# Antibody Fv variants against a nitrate/nitrite response regulator

The starting design is an antibody Fv directed at a nitrate/nitrite response regulator protein from Gammaproteobacteria, possibly a single domain of it. Every structure and binding outcome here is computed, and none is measured.

Target: MQEKLKVLLIDDHPLMRRGIKQLIELEENFEVIADVGSGAEGISVALQTSPDLIILDLNMKGLSGLDTLRGLRAEEVDARIAILTVSDAKNDILL

Starting design: VH: QVQLLQSGAELVRPGSSVKISCKASGYSFTRYFMHWVKQRPGQGLEWIGQIDPKRGRTHYNGNFRDKATLTADKSSSTAYMHLSSLTSEDSAVYFCARFNSPRNAFDYWGQGTLVTVSA VL: DIQMTQSPASLSVSVGETVTITCRASENVKIYLIWYQQKQGKSPQLLVYAADNLADGVPSRFSGSGSGTQYSLKINSLQSEDFGSYYCQHRKTVDSTFGAGTKLEIK

Here is the predicted structure of the unmutated complex.
């Protein structure tokens, strides 16, 4: 039995977040277990769910995606972290 | 169906320790965090801590940091809580509960394990 | 730590009445608010999640509401099986806490 990879989505735009979630869920190997609108919420959820993959939109207004990435590293979150840009989500995977 | 089955009641002396088990069935044990909750007789619920059964990482309520140790055995789908240096304040029912991430809530609970600390 | 203040501590009511239980957080919990029901001698059961979503199998006479620091659980037309204790919980942080509980007793 194949287990789906747990995905946490962090993006501060609700419409963008919904669209990205739909794209991720087209892949049978992934399950979006949470989507959140801020970096702080994202770090907290990561510590409570231990996702396999975190999709982080670098283009968040307000608190930068880099600050969120630094926070995830400081908490030693053991997930792969993929960075999204407006151009191509697949090209922005950062581990 | 999802079930969390806890070990039976314990009657123990002050100063001793006890290990409570919580056997999970009906779901993928490693996909869900397990939480533990204390309820003293006639009292409310008190969160003890959580464990990621896949990775073994734990987080504790500060009041329990020197009291409780959470472990998990992936091969038997069983979570454990070890309580040390027991006093009468530790007499309580202890629950395990599964964390459901989409709901951000405890969706299934064990039946509870009564621990009685008596001289 | 986020403190949860639940009121009332107990309530004596009759079948058919409408009951409201409140839960106040010491800071904004952004709808990470949950309600559990615990009947005497039983385990707690999930009742409401994300402030206002009913768990599967929960009767429609239950409803949750609120935002920010103040949340409520309402039971319309109370039934005999609804007596017991009710607890709110926040899940905004890893160090989650429960309210002290509300015991709902038959009048």
């Amino acid at each position: 039995m194949q287990e789906k990879l747990k995905v946490l989505l962090i993006d501060d735009h609700p419409l963008m977040r919904r669209g990205i979630k739909q794209l991720i869920e087209l892949e049978e190997n992934f399950e979006v277990i949470a989507d959140v609108g801020s970096g702080a919420e994202g770090i907290s959820v990561a510590l409570q769910t231990s996702p396999d993959l975190i999709i982080l939109d670098l283009n968040m207004k307000g608190l930068s995606g880099l600050d969120t990435l630094r926070g995830l590293r400081a908490e030693e979150v053991d997930a792969r972290i993929a960075i999204l840009t407006v151009s191509d989500a697949k090209n922005d995977i950062l581990l | 169906q999802v079930q969390l089955l806890q070990s039976g009641a314990e009657l123990v002396r002050p100063g001793s320790s006890v290990k409570i088990s919580c056997k999970a069935s009906g779901y993928s044990f490693t996909r869900y965090f397990m939480h533990w909750v204390k309820q003293r007789p006639g009292q409310g619920l008190e969160w003890i801590g959580q464990i990621d059964p896949k990775r073994g990482r734990t987080h504790y309520n500060g009041n329990f940091r020197d009291k409780a140790t959470l472990t998990a055995d992936k091969s038997s789908s069983t979570a454990y809580m070890h309580l040390s240096s027991l006093t009468s304040e530790d007499s309580a029912v202890y629950f395990c509960a599964r964390f459901n991430s989409p709901r951000n809530a405890f969706d299934y609970w064990g039946q509870g394990t009564l621990v009685t600390v008596s001289a | 730590d986020i403190q949860m203040t639940q009121s009332p501590a107990s309530l004596s009511v009759s079948v058919g009445e409408t009951v409201t239980i409140t839960c106040r957080a010491s800071e904004n919990v952004k709808i990470y608010l949950i309600w559990y029901q615990q009947k005497q001698g039983k385990s707690p059961q999930l009742l409401v999640y994300a402030a206002d979503n009913l768990a599967d199998g929960v009767p429609s006479r239950f409803s949750g509401s609120g935002s920010g620091t103040q949340y409520s659980l309402k039971i319309n037309s109370l039934q005999s099986e609804d007596f017991g204790s009710y607890y709110c919980q926040h899940r905004k942080t890893v160090d989650s806490t429960f309210g002290a509980g509300t015991k709902l007793e038959i009048k």

Numbering is sequential along each chain. Binder residues are marked HC (heavy chain) or LC (light chain), and unmarked residues belong to the target.

The LC loops lie along a target helix, hydrogen-bonding to Glu41, Ser44 and Gln48. HC Phe33 covers the end of that helix, CDR-H2 reaches the loops around Ser50 and Asp78, and HC Arg31 sits near the target's N-terminus, forming a salt bridge with Glu31.

## Trial 1: HC R31L and LC R91K

HC R31L with LC R91K is predicted to be harmful, and the model cannot place the antibody reliably. HC Arg31 in CDR-H1 normally bonds to Glu31 and the Lys4 backbone, which a leucine side chain cannot do. LC Arg91 in CDR-L3 hydrogen-bonds to Gln48, possibly beyond lysine's reach. Either change could be responsible.

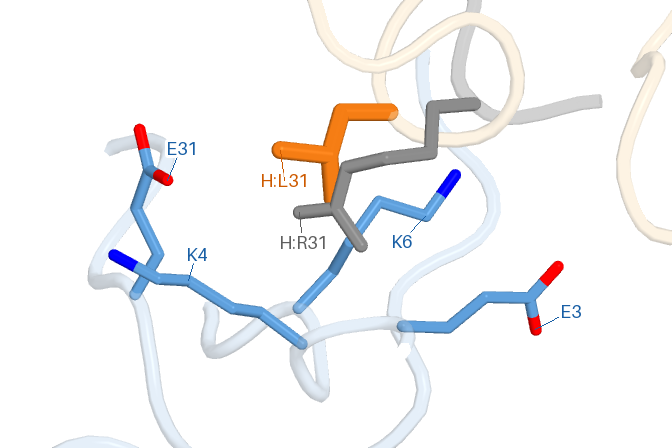
HC R31L beside target Glu3, Lys4, Lys6 and Glu31, with the old side chain gray, the new one orange and target residues blue. Here and below, any dashes link polar atoms that lie close in one sampled model; the text follows the consensus of the predictions, so the two can differ.

## Trial 2: HC F33N

With HC F33N in CDR-H1, predicted binding is stronger, and this becomes the running best. The phenylalanine ring rests against Gln48, Thr49 and Ser50, whereas asparagine hydrogen-bonds to Ser50 and the Gln48 backbone. A small amide probably suits the exposed polar groups at this helix end. Nearby contacts also shift: HC Asp52 loses its hydrogen bond to Ser50, while HC Arg57 gains one to the Glu76 backbone.

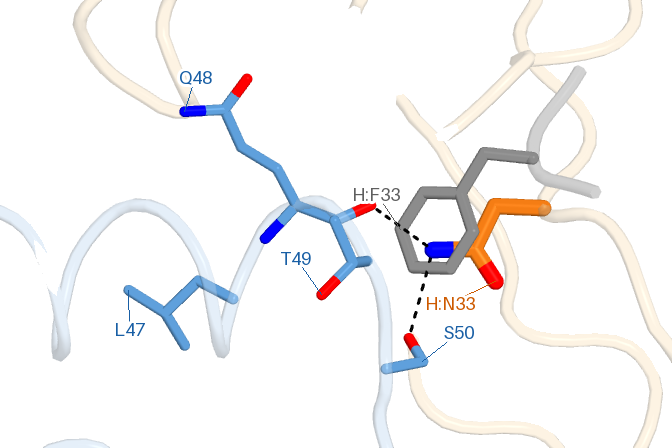
HC F33N with target Leu47, Gln48, Thr49 and Ser50.

## Trial 3: HC R55G and HC R57Q

HC R55G and HC R57Q together are expected to reduce affinity sharply, leaving no dependable binding geometry. In the running best, these CDR-H2 arginines form salt bridges, HC Arg55 with target Asp52 and HC Arg57 with Asp78. Removing both charges probably leaves this acidic patch poorly matched.

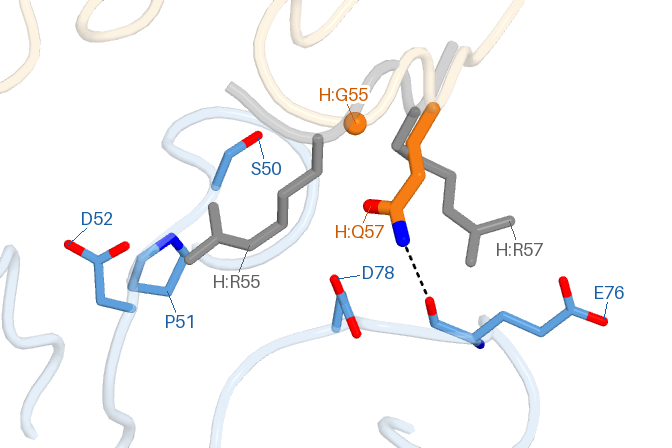
HC R55G and HC R57Q with target Ser50, Asp52, Glu76 and Asp78.

## Trial 4: HC K54R and LC Y32P

The variant carrying HC K54R and LC Y32P is predicted to bind much more weakly, and its placement is uncertain. HC Lys54 in CDR-H2 pairs with target Asp52, a role arginine could plausibly keep. Proline cannot reproduce the hydrogen bond from LC Tyr32 to Glu41 and may distort CDR-L1. It is the likelier cause, though neither change is tested alone.

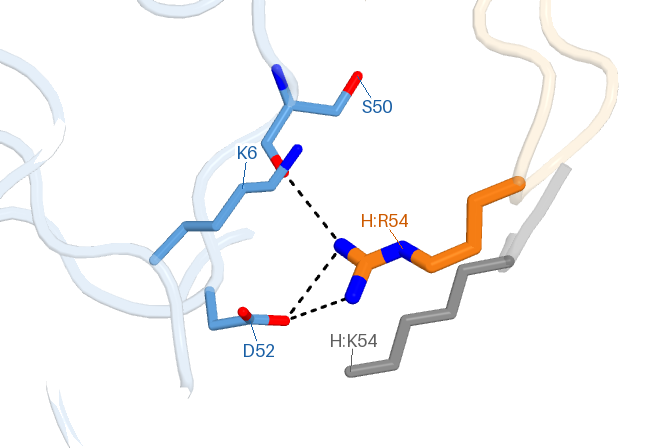
HC K54R with target Lys6, Ser50 and Asp52.

## Trial 5: HC S28T and HC S101D

HC S28T with HC S101D is expected to enhance affinity greatly, and both are carried forward. In CDR-H3, HC Asp101 keeps the serine's contacts with Ile33 and Thr49 and adds a salt bridge to Lys6. In CDR-H1, HC Thr28 touches Glu3 without the former hydrogen bond. The new charge pair is the more plausible source of the gain, but it is not isolated.

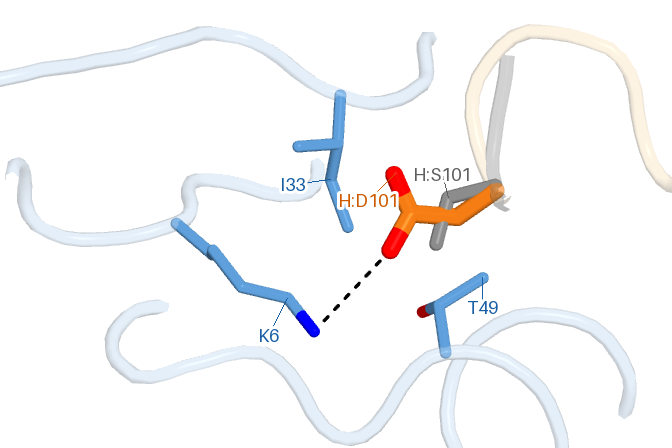
HC S101D with target Lys6, Ile33 and Thr49.

## Trial 6: LC V94L

LC V94L is predicted to be harmless but no improvement, so valine stays. Both side chains lie against Gln48 from CDR-L3, suggesting room for a larger aliphatic group. HC His59 loses contact with Leu47 at no evident cost.

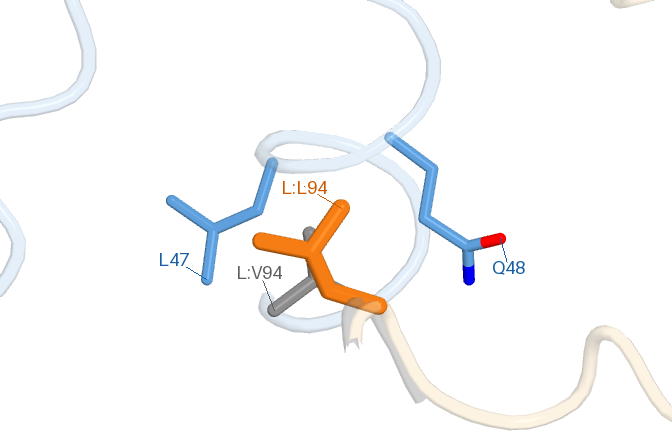
LC V94L with target Leu47 and Gln48.

## Trial 7: HC T30I and HC H59V

Predicted binding is weaker with HC T30I and HC H59V. HC Thr30 in CDR-H1 hydrogen-bonds to Glu3, and HC His59 in CDR-H2 touches Leu47, but neither replacement keeps a consistent target contact. The salt bridge from HC Arg57 to Glu76 also disappears. Any of these losses may contribute.

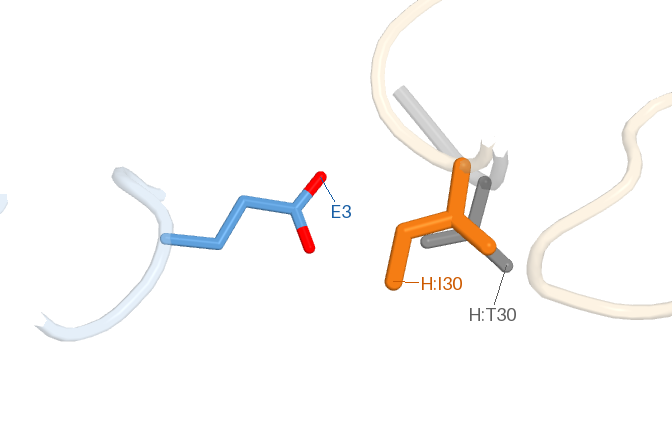
HC T30I with target Glu3.

## Trial 8: HC P102K and LC D95T

HC P102K with LC D95T is predicted to be helpful, and the pair joins the running best. The CDR-H3 proline only grazes Glu31 and Ile33, while lysine lies against both and forms a salt bridge with Glu31. HC Arg31 also regains a bond to the Lys4 backbone that it lost in trial 5. LC position 95 has no lasting target contact either way, although removing its negative charge could help indirectly near this acidic surface.

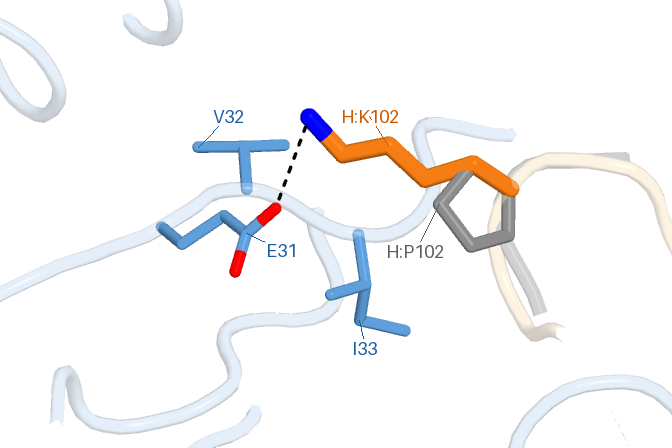
HC P102K with target Glu31, Val32 and Ile33.

## Trial 9: HC R31E

HC R31E alone is predicted to be very harmful, with no reliable complex emerging. The arginine runs along Lys6 and bonds to Glu31 and the Lys4 backbone. Glutamate cannot donate those bonds and would probably be repelled by Glu31.

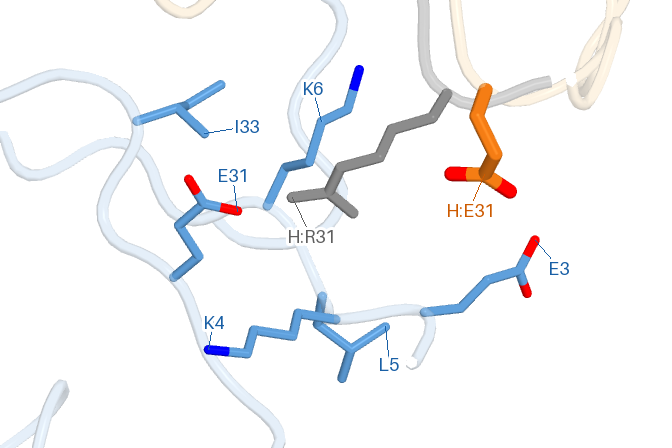
HC R31E with target Glu3, Lys4, Lys6 and Glu31.

## Trial 10: HC R31N and LC K30L

Combining HC R31N with LC K30L is expected to reduce affinity. HC Asn31 retains the main-chain hydrogen bond to Lys6 and finds another with Glu3, but appears too short to engage Glu31. In CDR-L1, leucine gives up the salt bridge from LC Lys30 to Glu41. The cost cannot be divided between the two lost charge pairs.

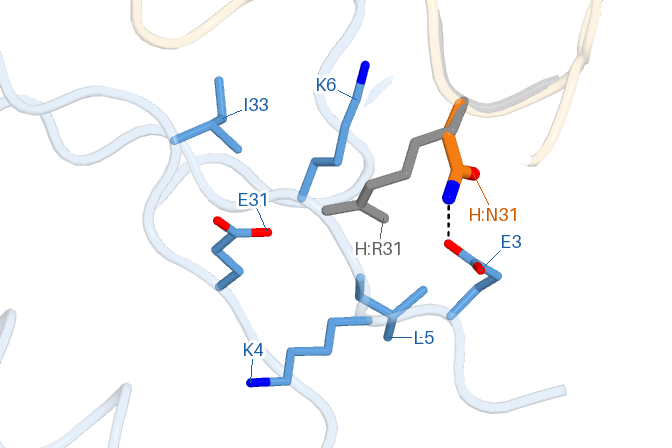
HC R31N with target Glu3, Lys4, Lys6 and Glu31.

## Trial 11: HC R31N and LC K92Y

With HC R31N and LC K92Y, the antibody is predicted to bind more weakly. HC Asn31 again misses Glu31, and HC Lys102 loses contact with Ile33. LC position 92 in CDR-L3 bonds to Ser44 through its backbone, which tyrosine preserves. The shared asparagine is therefore the main suspect here and in trial 10, though it is never tested alone.

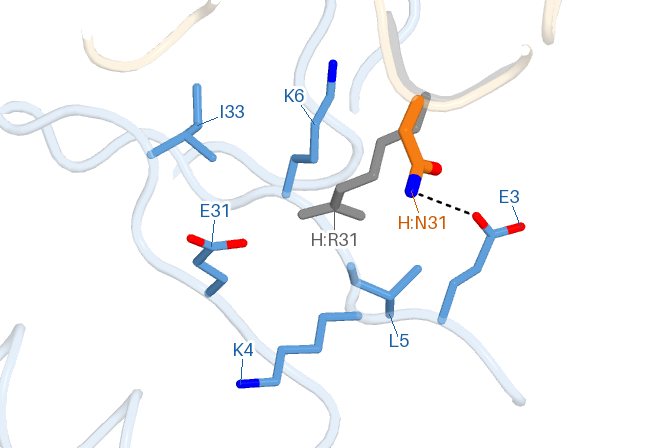
HC R31N with target Glu3, Lys4, Lys6 and Glu31.

## Trial 12: LC V94T

LC V94T is predicted to be harmful. Valine contacts both Leu47 and Gln48, whereas the similarly shaped threonine keeps only Leu47. Elsewhere, LC Lys30 loses its salt bridge to Glu41 and HC Lys102 leaves Ile33. Given the tolerance for leucine, this spot on the helix seems to prefer a nonpolar side chain.

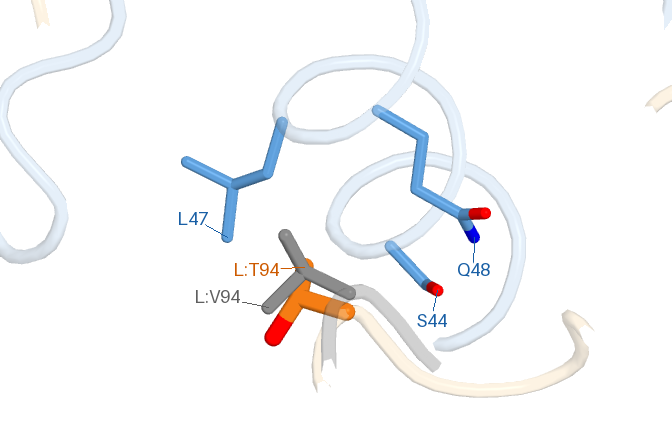
LC V94T with target Ser44, Leu47 and Gln48.

## Trial 13: HC F99L

HC F99L leaves predicted binding essentially unchanged and is not kept. From CDR-H3, phenylalanine contacts Gln48 and Thr49, while leucine reaches only Thr49. An aromatic ring appears unnecessary here.

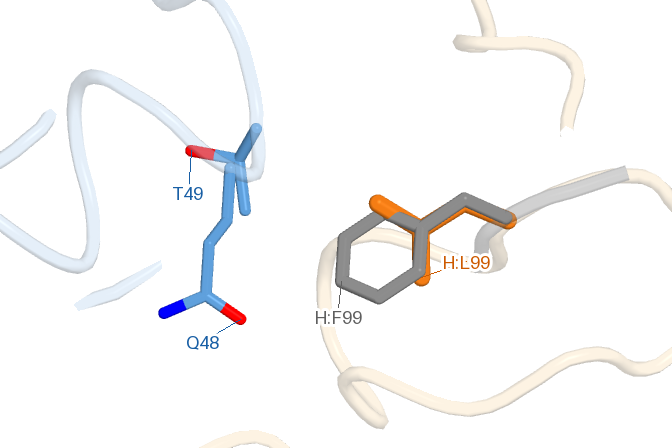
HC F99L with target Gln48 and Thr49.

## Trial 14: HC F99G and HC D101G

Predicted binding is far weaker with HC F99G and HC D101G. HC Gly99 loses hold of the helix, and HC Gly101 only brushes Ile33 and Thr49, with no salt bridge to Lys6. The glycines may also loosen CDR-H3. New CDR-H2 contacts, including a salt bridge from HC Arg55 to Asp78, do not compensate.

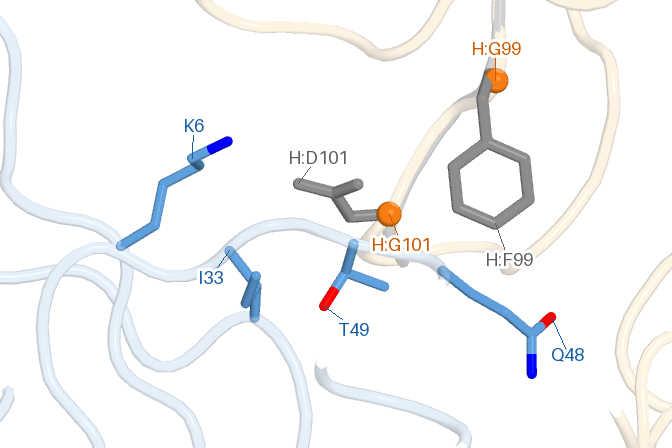
HC F99G and HC D101G with target Lys6, Ile33, Gln48 and Thr49.

## Trial 15: HC T28I

HC T28I is predicted to be neutral, and threonine is retained. Threonine now only skims Glu3, whereas isoleucine contacts Met1 and Glu3, and HC Thr30 regains its hydrogen bond to Glu3. Extra contact with this probably mobile terminus seems to be worth little.

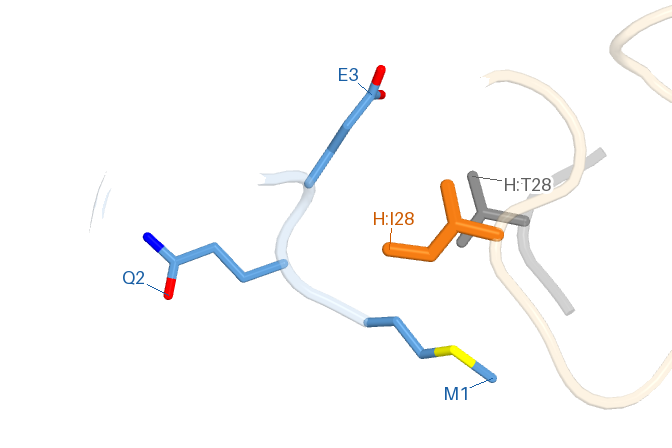
HC T28I with target Met1, Gln2 and Glu3.

## Trial 16: HC R31Y and LC V94I

HC R31Y with LC V94I is expected to leave affinity about the same, so the running best stands. HC Tyr31 lies along Lys4 and Lys6 and hydrogen-bonds to Glu31 in place of the salt bridge. LC Ile94 keeps valine's contacts with Leu47 and Gln48, while HC Phe99 loses Thr49. Unless the changes offset each other, reach and hydrogen-bond donation may matter more than positive charge at HC position 31.

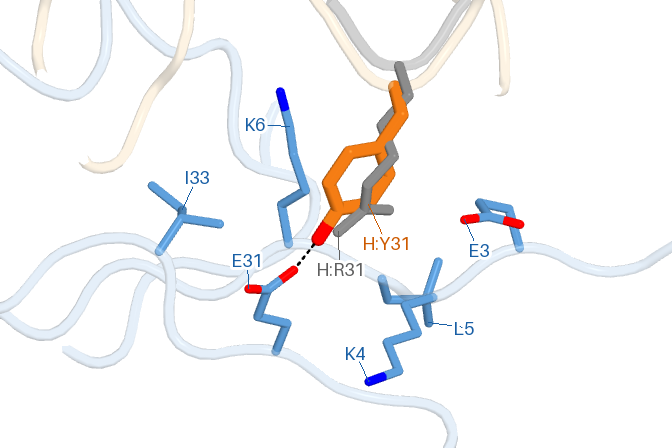
HC R31Y with target Glu3, Lys4, Lys6 and Glu31.

## Overall best design

The best design comes from trial 8 and carries HC S28T, F33N, S101D and P102K, plus LC D95T. It is predicted to bind much more tightly than the start, with a confidently modelled interface.

Final design: VH: QVQLLQSGAELVRPGSSVKISCKASGYTFTRYNMHWVKQRPGQGLEWIGQIDPKRGRTHYNGNFRDKATLTADKSSSTAYMHLSSLTSEDSAVYFCARFNDKRNAFDYWGQGTLVTVSA VL: DIQMTQSPASLSVSVGETVTITCRASENVKIYLIWYQQKQGKSPQLLVYAADNLADGVPSRFSGSGSGTQYSLKINSLQSEDFGSYYCQHRKTVTSTFGAGTKLEIK

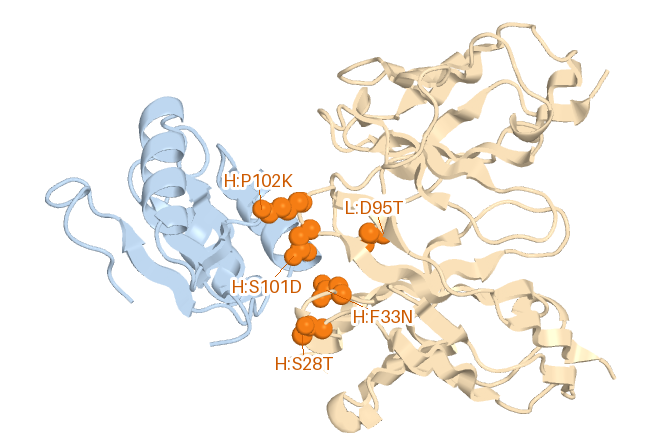
The final complex, with the target pale blue, the binder pale orange and side chains that differ from the start as orange spheres.

## What the predictions favor

The predictions favor matching this target's charges locally. Around Lys6 and Glu31, that means an acid at HC 101, lysine at HC 102, and a long hydrogen-bond donor at HC 31, either arginine or possibly tyrosine. The acidic patch of target Asp52, Glu76 and Asp78 is met by basic residues at HC 54, 55 and 57, and Glu41 by LC Lys30 and LC Tyr32. Much of this evidence comes from paired changes, so individual contributions remain uncertain.

At the helix end, the predictions favor a small amide at HC 33, an aliphatic side chain at LC 94 and hydrophobic bulk at HC 99, with LC Arg91 left to bond to Gln48. They argue against an acid at HC 31, threonine at LC 94, and stripping the CDR-H2 arginines or the contacting CDR-H3 side chains. Asparagine or leucine at HC 31 and proline at LC 32 are also suspect, while extra bulk toward the target's N-terminus brings no predicted gain.